# Shaping a minibinder against a rhodanese domain

The target is a rhodanese domain-containing protein from Actinomycetota, possibly a single domain of it: MALGINNSPSIEPEQLEKLIQDGFKLIDVREQDEWNAGHHKSAEHIPMGMITDNMNKFKDSEKYIFVCRSGARSGRVTNFIASQDIESYNLSGGMKELQNFTEKIFNSEGNPGQII

The starting design is a 93-residue minibinder: MAFFAEEGASRSELRRIIRDFERRVRRYRRRLRRRGRRGRGSRRQALREAAQVFFDFVREYGPLITARQAYALLGFFFTDDETRQIIAFYEAL

The predicted pose of the binder on its target:
């Protein structure tokens, strides 16, 4: 799509841990059941459908990484937030790819999680 | 015909504009659901109406937002397929 809908600014999964250490905020935009099954330990959960109700949480002094299962939903969220002059990046490949680069995937009980 | 701003509205104004677009999309979605329950409507009609939602929004708010902002809103509130079809319909005008 030539209009930037598939052109979200992005980072690769192997960059994530360093960027979190540098202060980037990881936002998981998947549904509650996906989150409960398995999510990154450092992530905050804001489902895509709740983004507009939580706009006051996004600050132009912060830097955000959005993640979903495969990158499609979070790419749209990234473009949406970035259009408001908030530094934002999509996690390329989503949780599907990220799980191969980290051991920090936990379910809501705090046990090893699963990406669904 | 609307021309987009080179610089967008303030963040607070943009957020009000975003909420208005969200309301327009929600009304459109409710209309589709009602037609579906009654066994009416076609995909082409639904997409034409979606395009009209976007066109009416751009007509009203285009002077206050950038093209980047308008298309980010389109892509956020509509599926990739809907967005592609809305743009195709817009370019046919």
């Amino acid at each position: 799509m030539a209009l930037g809908i598939n052109n979200s600014p992005s980072i690769e999964p192997e960059q994530l841990e360093k960027l979190i250490q540098d202060g980037f905020k990881l936002i998981d935009v998947r549904e509650q059941d996906e989150w409960n099954a398995g999510h990154h330990k450092s992530a905050e959960h804001i489902p895509m459908g709740m983004i507009t109700d939580n706009m006051n949480k996004f600050k132009d002094s912060e830097k955000y990484i959005f993640v979903c299962r495969s990158g499609a939903r979070s790419g749209r969220v990234t473009n949406f937030i970035a259009s408001q002059d908030i530094e934002s990046y999509n996690l390329s490949g989503g949780m599907k790819e990220l799980q191969n680069f980290t051991e920090k995937i936990f379910n809501s009980e705090g046990n090893p999680g699963q990406i669904i | 015909m609307a021309f987009f701003a080179e610089e967008g509205a303030s963040r607070s104004e943009l957020r009000r504009i975003i909420r208005d677009f969200e309301r327009r999309v929600r009304r459109y979605r409710r209309r589709l659901r009602r037609r579906g329950r009654r066994g009416r409507g076609s995909r082409r009609q639904a997409l034409r109406e979606a395009a009209q939602v976007f066109f009416d929004f751009v007509r009203e708010y285009g002077p206050l937002i950038t093209a980047r902002q308008a298309y980010a809103l389109l892509g956020f509130f509509f599926t990739d397929d809907e967005t592609r079809q809305i743009i195709a319909f817009y370019e046919a005008l």

The site centers on two helical stretches of the target, where hydrophobic Met48, Ile51, Met55, Val77 and Phe80 lie among polar Thr52, Asp53, Arg76, Ser83 and Gln84. Target loops add Leu3, Ile5 and Asp60. The binder meets this surface with helices 1, 3 and 4.

Every structure and every effect on binding described here is computed, not measured. Each candidate is compared with the parent, meaning the best design so far. Residues belong to the binder unless identified as the target's.

## Contacts around the hydrophobic patch

What does A72N do in helix 3, where Ala72 rests against target Asn79? It is predicted to diminish binding. The asparagine hydrogen-bonds to the backbone of target Asn79 and reaches target Ser83, but contacts shift elsewhere, with Arg11, Ile18 and Phe77 each losing some packing. A larger side chain here may nudge the whole binder out of place.

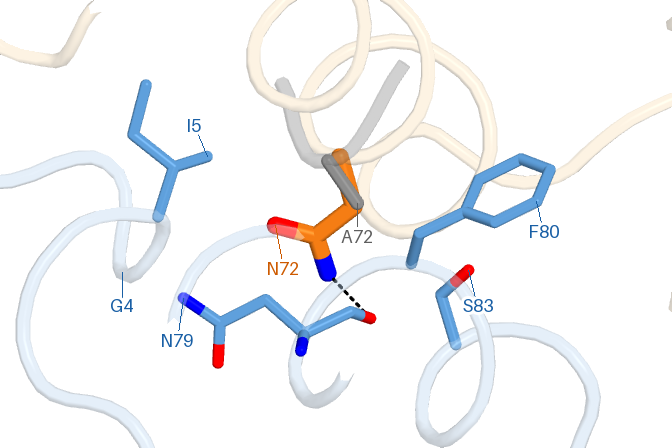
A72N is shown with target Asn79, Phe80 and Ser83, with the old side chain in gray, the new one in orange and target residues in blue. These views use one predicted model apiece and draw its polar contacts as dashes; some don't hold up in repeat predictions, and the text doesn't count them.

Ile87 in helix 4 lies against target Leu3, so how does I87Y fare? Predicted affinity is about the same, and the parent stays. The tyrosine settles on target Ile5 instead, apparently trading one hydrophobic contact for a comparable one.

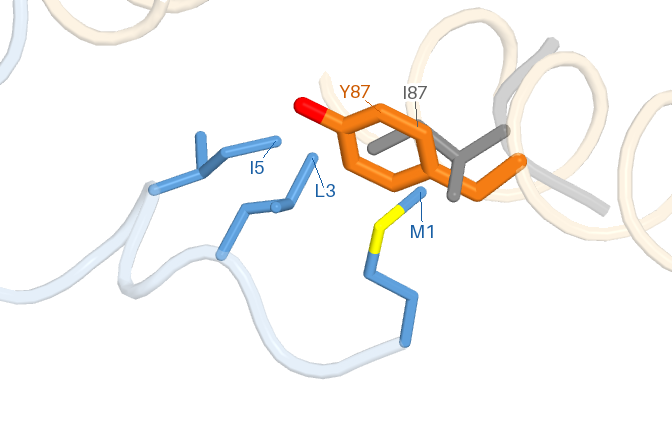
I87Y is shown with target Met1, Leu3 and Ile5.

What follows from E22R in helix 1, where Glu22 touches and hydrogen-bonds to target Thr52? Predicted affinity falls. Arginine keeps the hydrogen bond and adds a salt bridge to target Asp53, but loses the packing. An exposed ion pair may be worth too little to repay that loss and the cost of ordering a long side chain.

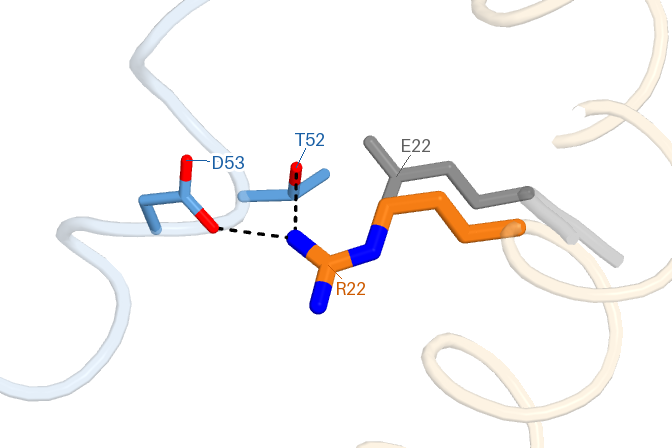
E22R appears beside target Thr52 and Asp53.

Arg11 in helix 1 leans on target Asp60 and forms a salt bridge with it. What happens with R11W? The candidate is a poorer predicted binder. Tryptophan contacts target Met55, Gln84 and Ile86, but the salt bridge disappears and Arg15, Ile18 and Glu22 lose some packing. The missing charge and the added bulk may both contribute.

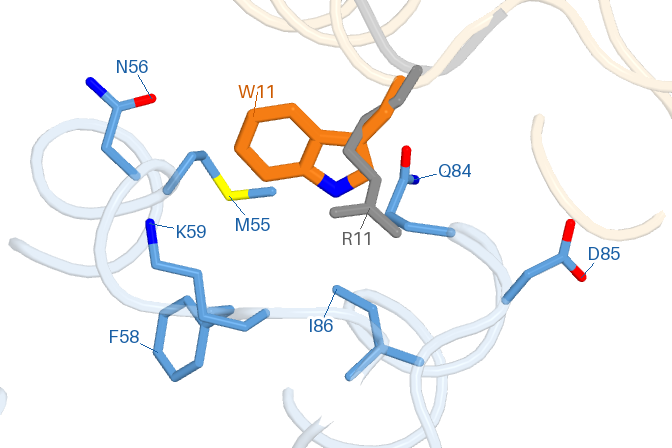
R11W is drawn among target residues including Met55, Gln84 and Ile86.

How does R68M affect helix 3, where Arg68 only grazes target Ala82? Predicted binding hardly changes, so arginine remains. Methionine finds target Gly4, a contact that is probably too small to matter.

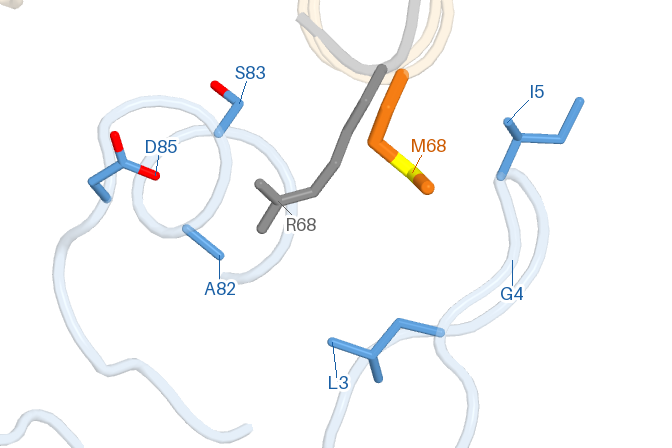
R68M is shown near target Gly4, Ala82 and Ser83.

What does R11K do at the position that pairs with target Asp60? It is computed to be neutral and is not adopted. Lysine preserves the salt bridge and hydrogen-bonds to the backbone of target Gln84. Set beside the tryptophan result, this suggests that position 11 suits a flexible, positively charged side chain.

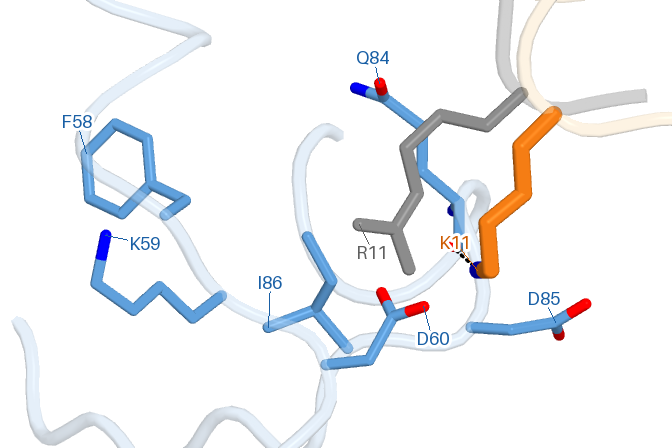
R11K appears with target Phe58, Lys59, Asp60 and Gln84.

## Helix 1 beside target Gln84 and Met55

Leu14 in helix 1 sits against target Gln84. What is the effect of L14R? It is predicted to boost binding, and this candidate becomes the parent. Arginine hydrogen-bonds to the glutamine, whose amide plausibly prefers a polar partner to a hydrocarbon. Other shifts may contribute, including new packing of Arg68 against target Ser83.

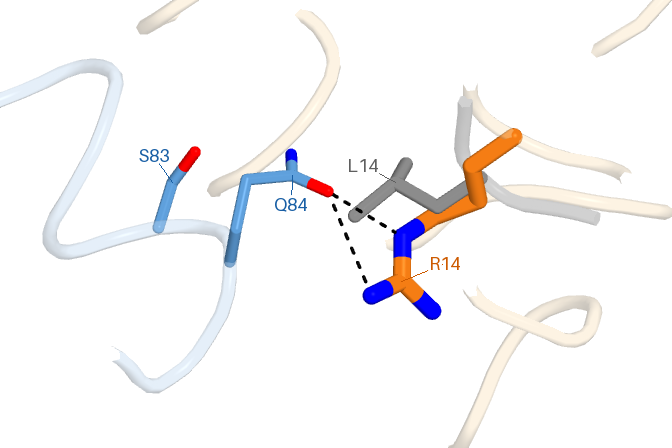
L14R is shown with target Ser83 and Gln84.

Next door, Arg15 lies against target Met55, so what does R15L bring? Predicted affinity rises, and the mutation joins L14R in the parent. Leucine contacts the same methionine, while Thr83 slips away from target Ile5. No added contact explains the gain, but a compact nonpolar side chain probably matches methionine better than a charged one does.

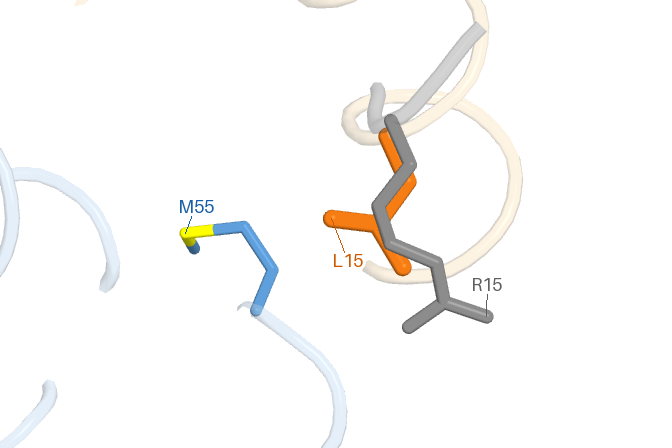
R15L is drawn beside target Met55.

## Helix 3 across target Phe80

In this parent, Ala72 only brushes target Asn79, Phe80 and Ser83. How does A72G compare? Predicted affinity is far lower. Glycine remains in faint contact, but Arg14 loses its hydrogen bond to target Gln84 and Gln69 lets go of target Ser83. Glycine may loosen the helix. Since asparagine is also computed to be unfavorable, alanine seems to offer a useful combination of small size and helix stability.

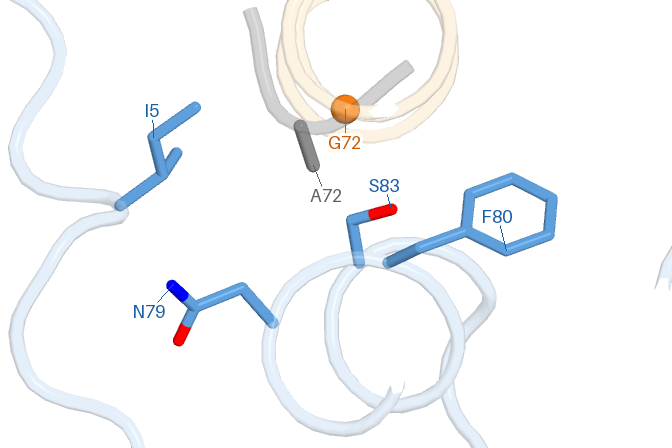
A72G is shown with target Ile5, Asn79, Phe80 and Ser83.

What comes of F76L, given that Phe76 in helix 3 spans target Met48, Ile51, Thr52, Val77 and Phe80, and its backbone hydrogen-bonds to target Arg76? Predicted affinity holds roughly steady, and phenylalanine stays. Leucine retains only the packing against target Val77 and Phe80. Covering that part of the patch may be enough, so a longer contact list need not mean stronger predicted binding.

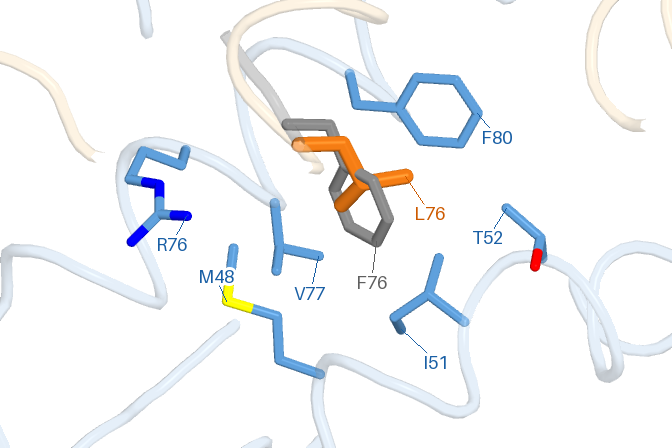
F76L appears among target Met48, Ile51, Thr52, Arg76, Val77 and Phe80.

## The loops and helix 4

Arg19 in helix 1 forms a salt bridge with target Asp53, while Thr79 in a loop and Asp80 in helix 4 now just skim target Arg76. What do R19L, T79L and D80P do together? The combination is computed to be favorable, and all three enter the parent. Leu19 gives up the salt bridge and grazes target Thr52, and the other two stay at the fringe of target Arg76. Thr83 regains target Ile5 as Phe76 loses target Thr52. These contacts do not clearly explain the result. Proline might steady the start of helix 4, but no single mutation can be credited.

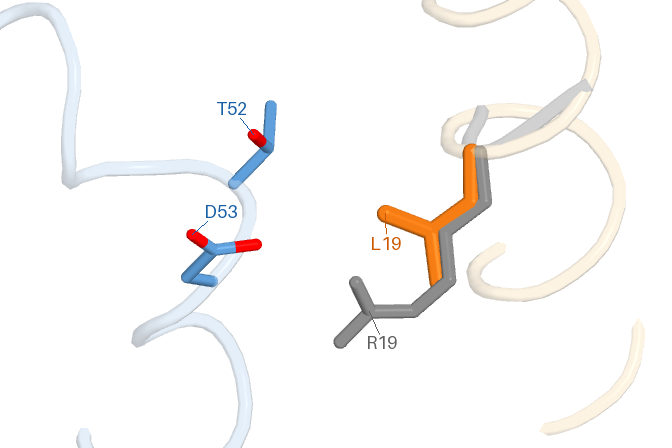
R19L is shown with target Thr52 and Asp53.

What about E7R, in a loop where Glu7 has no lasting contact with the target? Predicted binding is essentially unchanged, and the parent is kept. Arginine finds no steady partner either, so the reversed charge is presumably too distant to count.

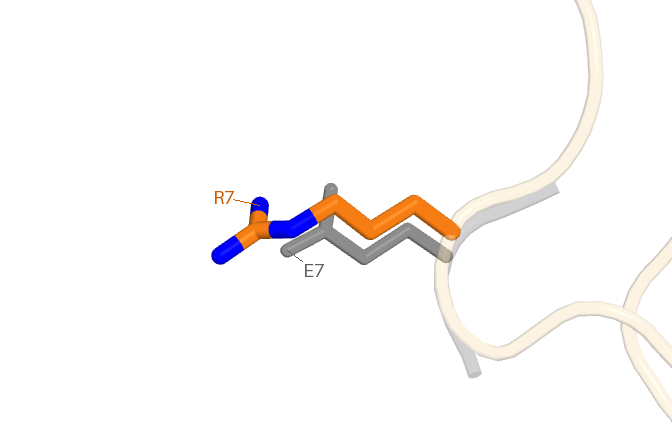
E7R is shown with no target residue near enough to draw.

Thr83 in helix 4 rests on target Ile5. Where does T83D lead? It is predicted to diminish binding greatly. Aspartate leaves the isoleucine and scarcely reaches target Gly4. The R15L candidate also lacks that packing yet has higher predicted affinity than its parent, so the likelier problem is the cost of placing a charge beside a hydrophobic loop.

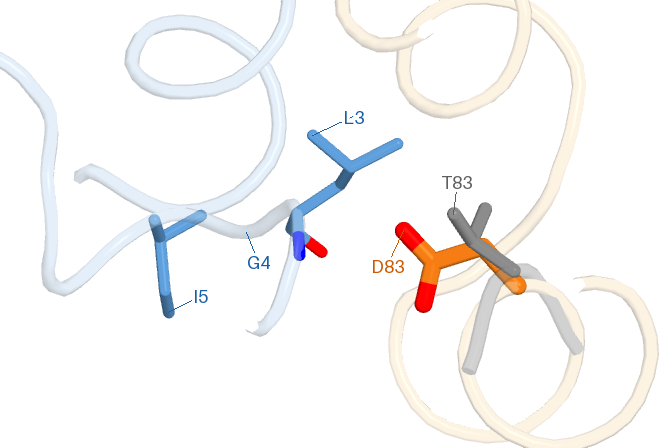
T83D appears with target Leu3, Gly4 and Ile5.

One turn along, Ile87 still contacts target Leu3, so how does I87L perform? Predicted affinity stays level, and isoleucine is retained. Leucine makes only glancing contact with target Ile5. With tyrosine also tolerated, this position seems to depend little on exact shape.

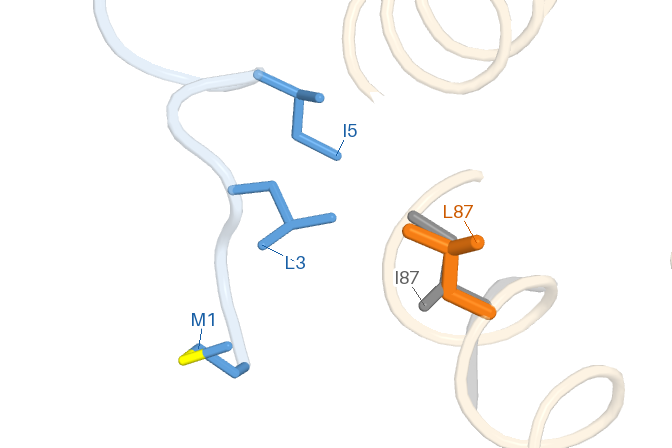
I87L is drawn with target Met1, Leu3 and Ile5.

## Along helix 1 and across to Tyr71

Arg11 now pairs with target Asp60 and hydrogen-bonds to the backbones of target Met55 and Phe58. Arg14 bonds to target Gln84, and Tyr71 in helix 3 brushes target Ala2, Leu3 and Ile5. What results from R11Y, R14K and Y71W together? The candidate is a far poorer predicted binder and cannot be placed reliably on the target. Losing the charge at position 11 would fit the earlier results, but the three effects cannot be separated.

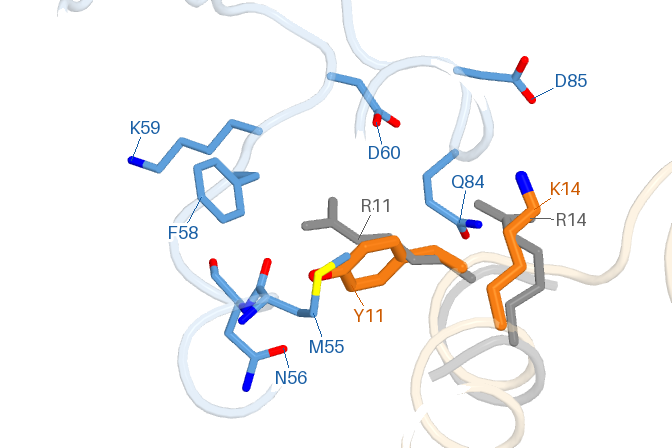
R11Y and R14K are laid onto the parent's pose, near target Met55, Phe58, Asp60 and Gln84.

Farther along helix 1, Arg38 makes no stable contact with the target. What does R38D change? Predicted affinity is much the same, so it is not carried forward. Aspartate likewise has no steady partner, which probably explains the indifference, although Pro80 settles against target Arg76.

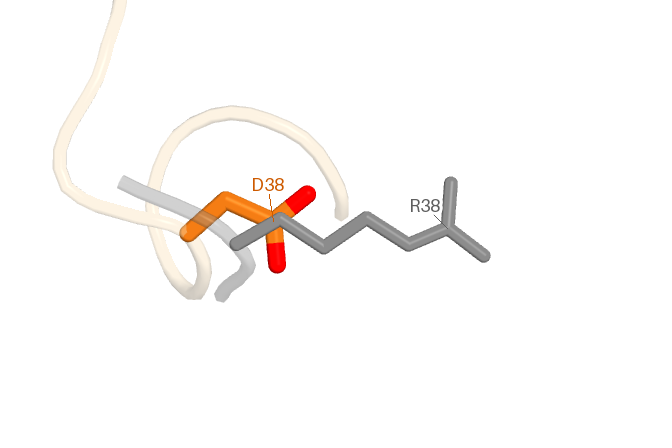
R38D is shown with no target residue in drawing range.

Glu22 hydrogen-bonds to target Thr52 near the like charge of target Asp53, Tyr71 skims the target's N-terminal loop, and loop residue Leu79 grazes target Arg76. How do E22L, Y71E and L79M fare as a set? Predicted affinity falls sharply. Leu22 loses the hydrogen bond, Met79 stays peripheral, and Glu71 contacts target Leu3 and bonds to the backbone of target Gly4. Gains elsewhere include a salt bridge from Arg26 to target Asp53. The lost bond or the new charge beside a hydrophobic loop may outweigh these, though neither is tested alone.

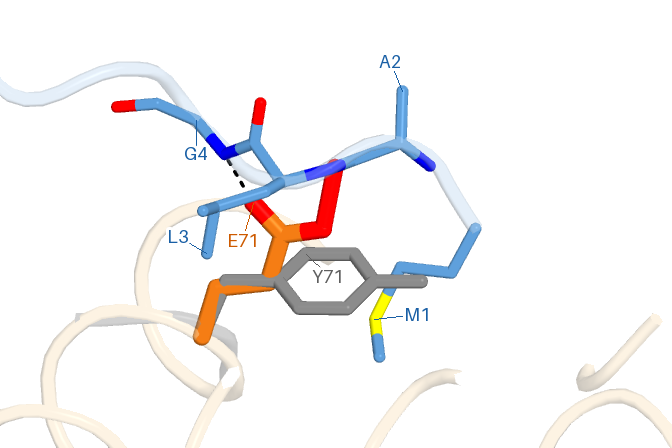
Y71E appears with target Met1, Ala2, Leu3 and Gly4.

What is the effect of S12A in helix 1, where Ser12 has no persistent target contact? It is computed to be neutral, and the parent stands. Alanine makes no steady contact either, and any help it gives the helix seems too small to register.

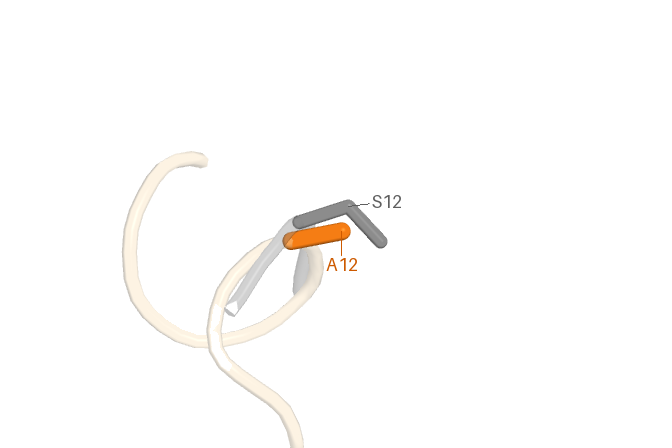
S12A is shown with no target residue close enough to include.

## The whole interface

The best design carries L14R, R15L, R19L, T79L and D80P. It is a far better predicted binder than the starting design, and its interface is modelled with confidence.

Its sequence is: MAFFAEEGASRSERLRIILDFERRVRRYRRRLRRRGRRGRGSRRQALREAAQVFFDFVREYGPLITARQAYALLGFFFLPDETRQIIAFYEAL

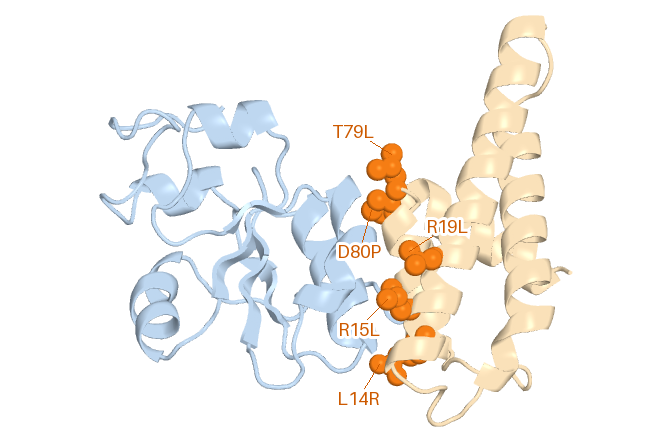
The final complex is shown with the target in pale blue, the binder in pale orange and the side chains that differ from the start as orange spheres.

The predictions favor a hydrophobic center with polar contacts around it. Ile18, Leu73 and Phe76 cover target Phe80, with leucine serving about equally well at 76, and leucine is preferred to arginine at 15, against target Met55. At the rim, they favor arginine or lysine at 11 for target Asp60, a hydrogen-bonding arginine at 14 for target Gln84, and glutamate at 22 for target Thr52. Arg68 and Gln69 bond to the backbone of target Ala82 and Ser83. Alanine suits position 72 and threonine suits 83, while 87 accepts several hydrophobic shapes. Leu19, Leu79 and Pro80 are supported only as a group.

The predictions argue against an aromatic residue at 11, arginine at 22, glycine or asparagine at 72, and a negative charge at 83 beside the target's hydrophobic N-terminal loop.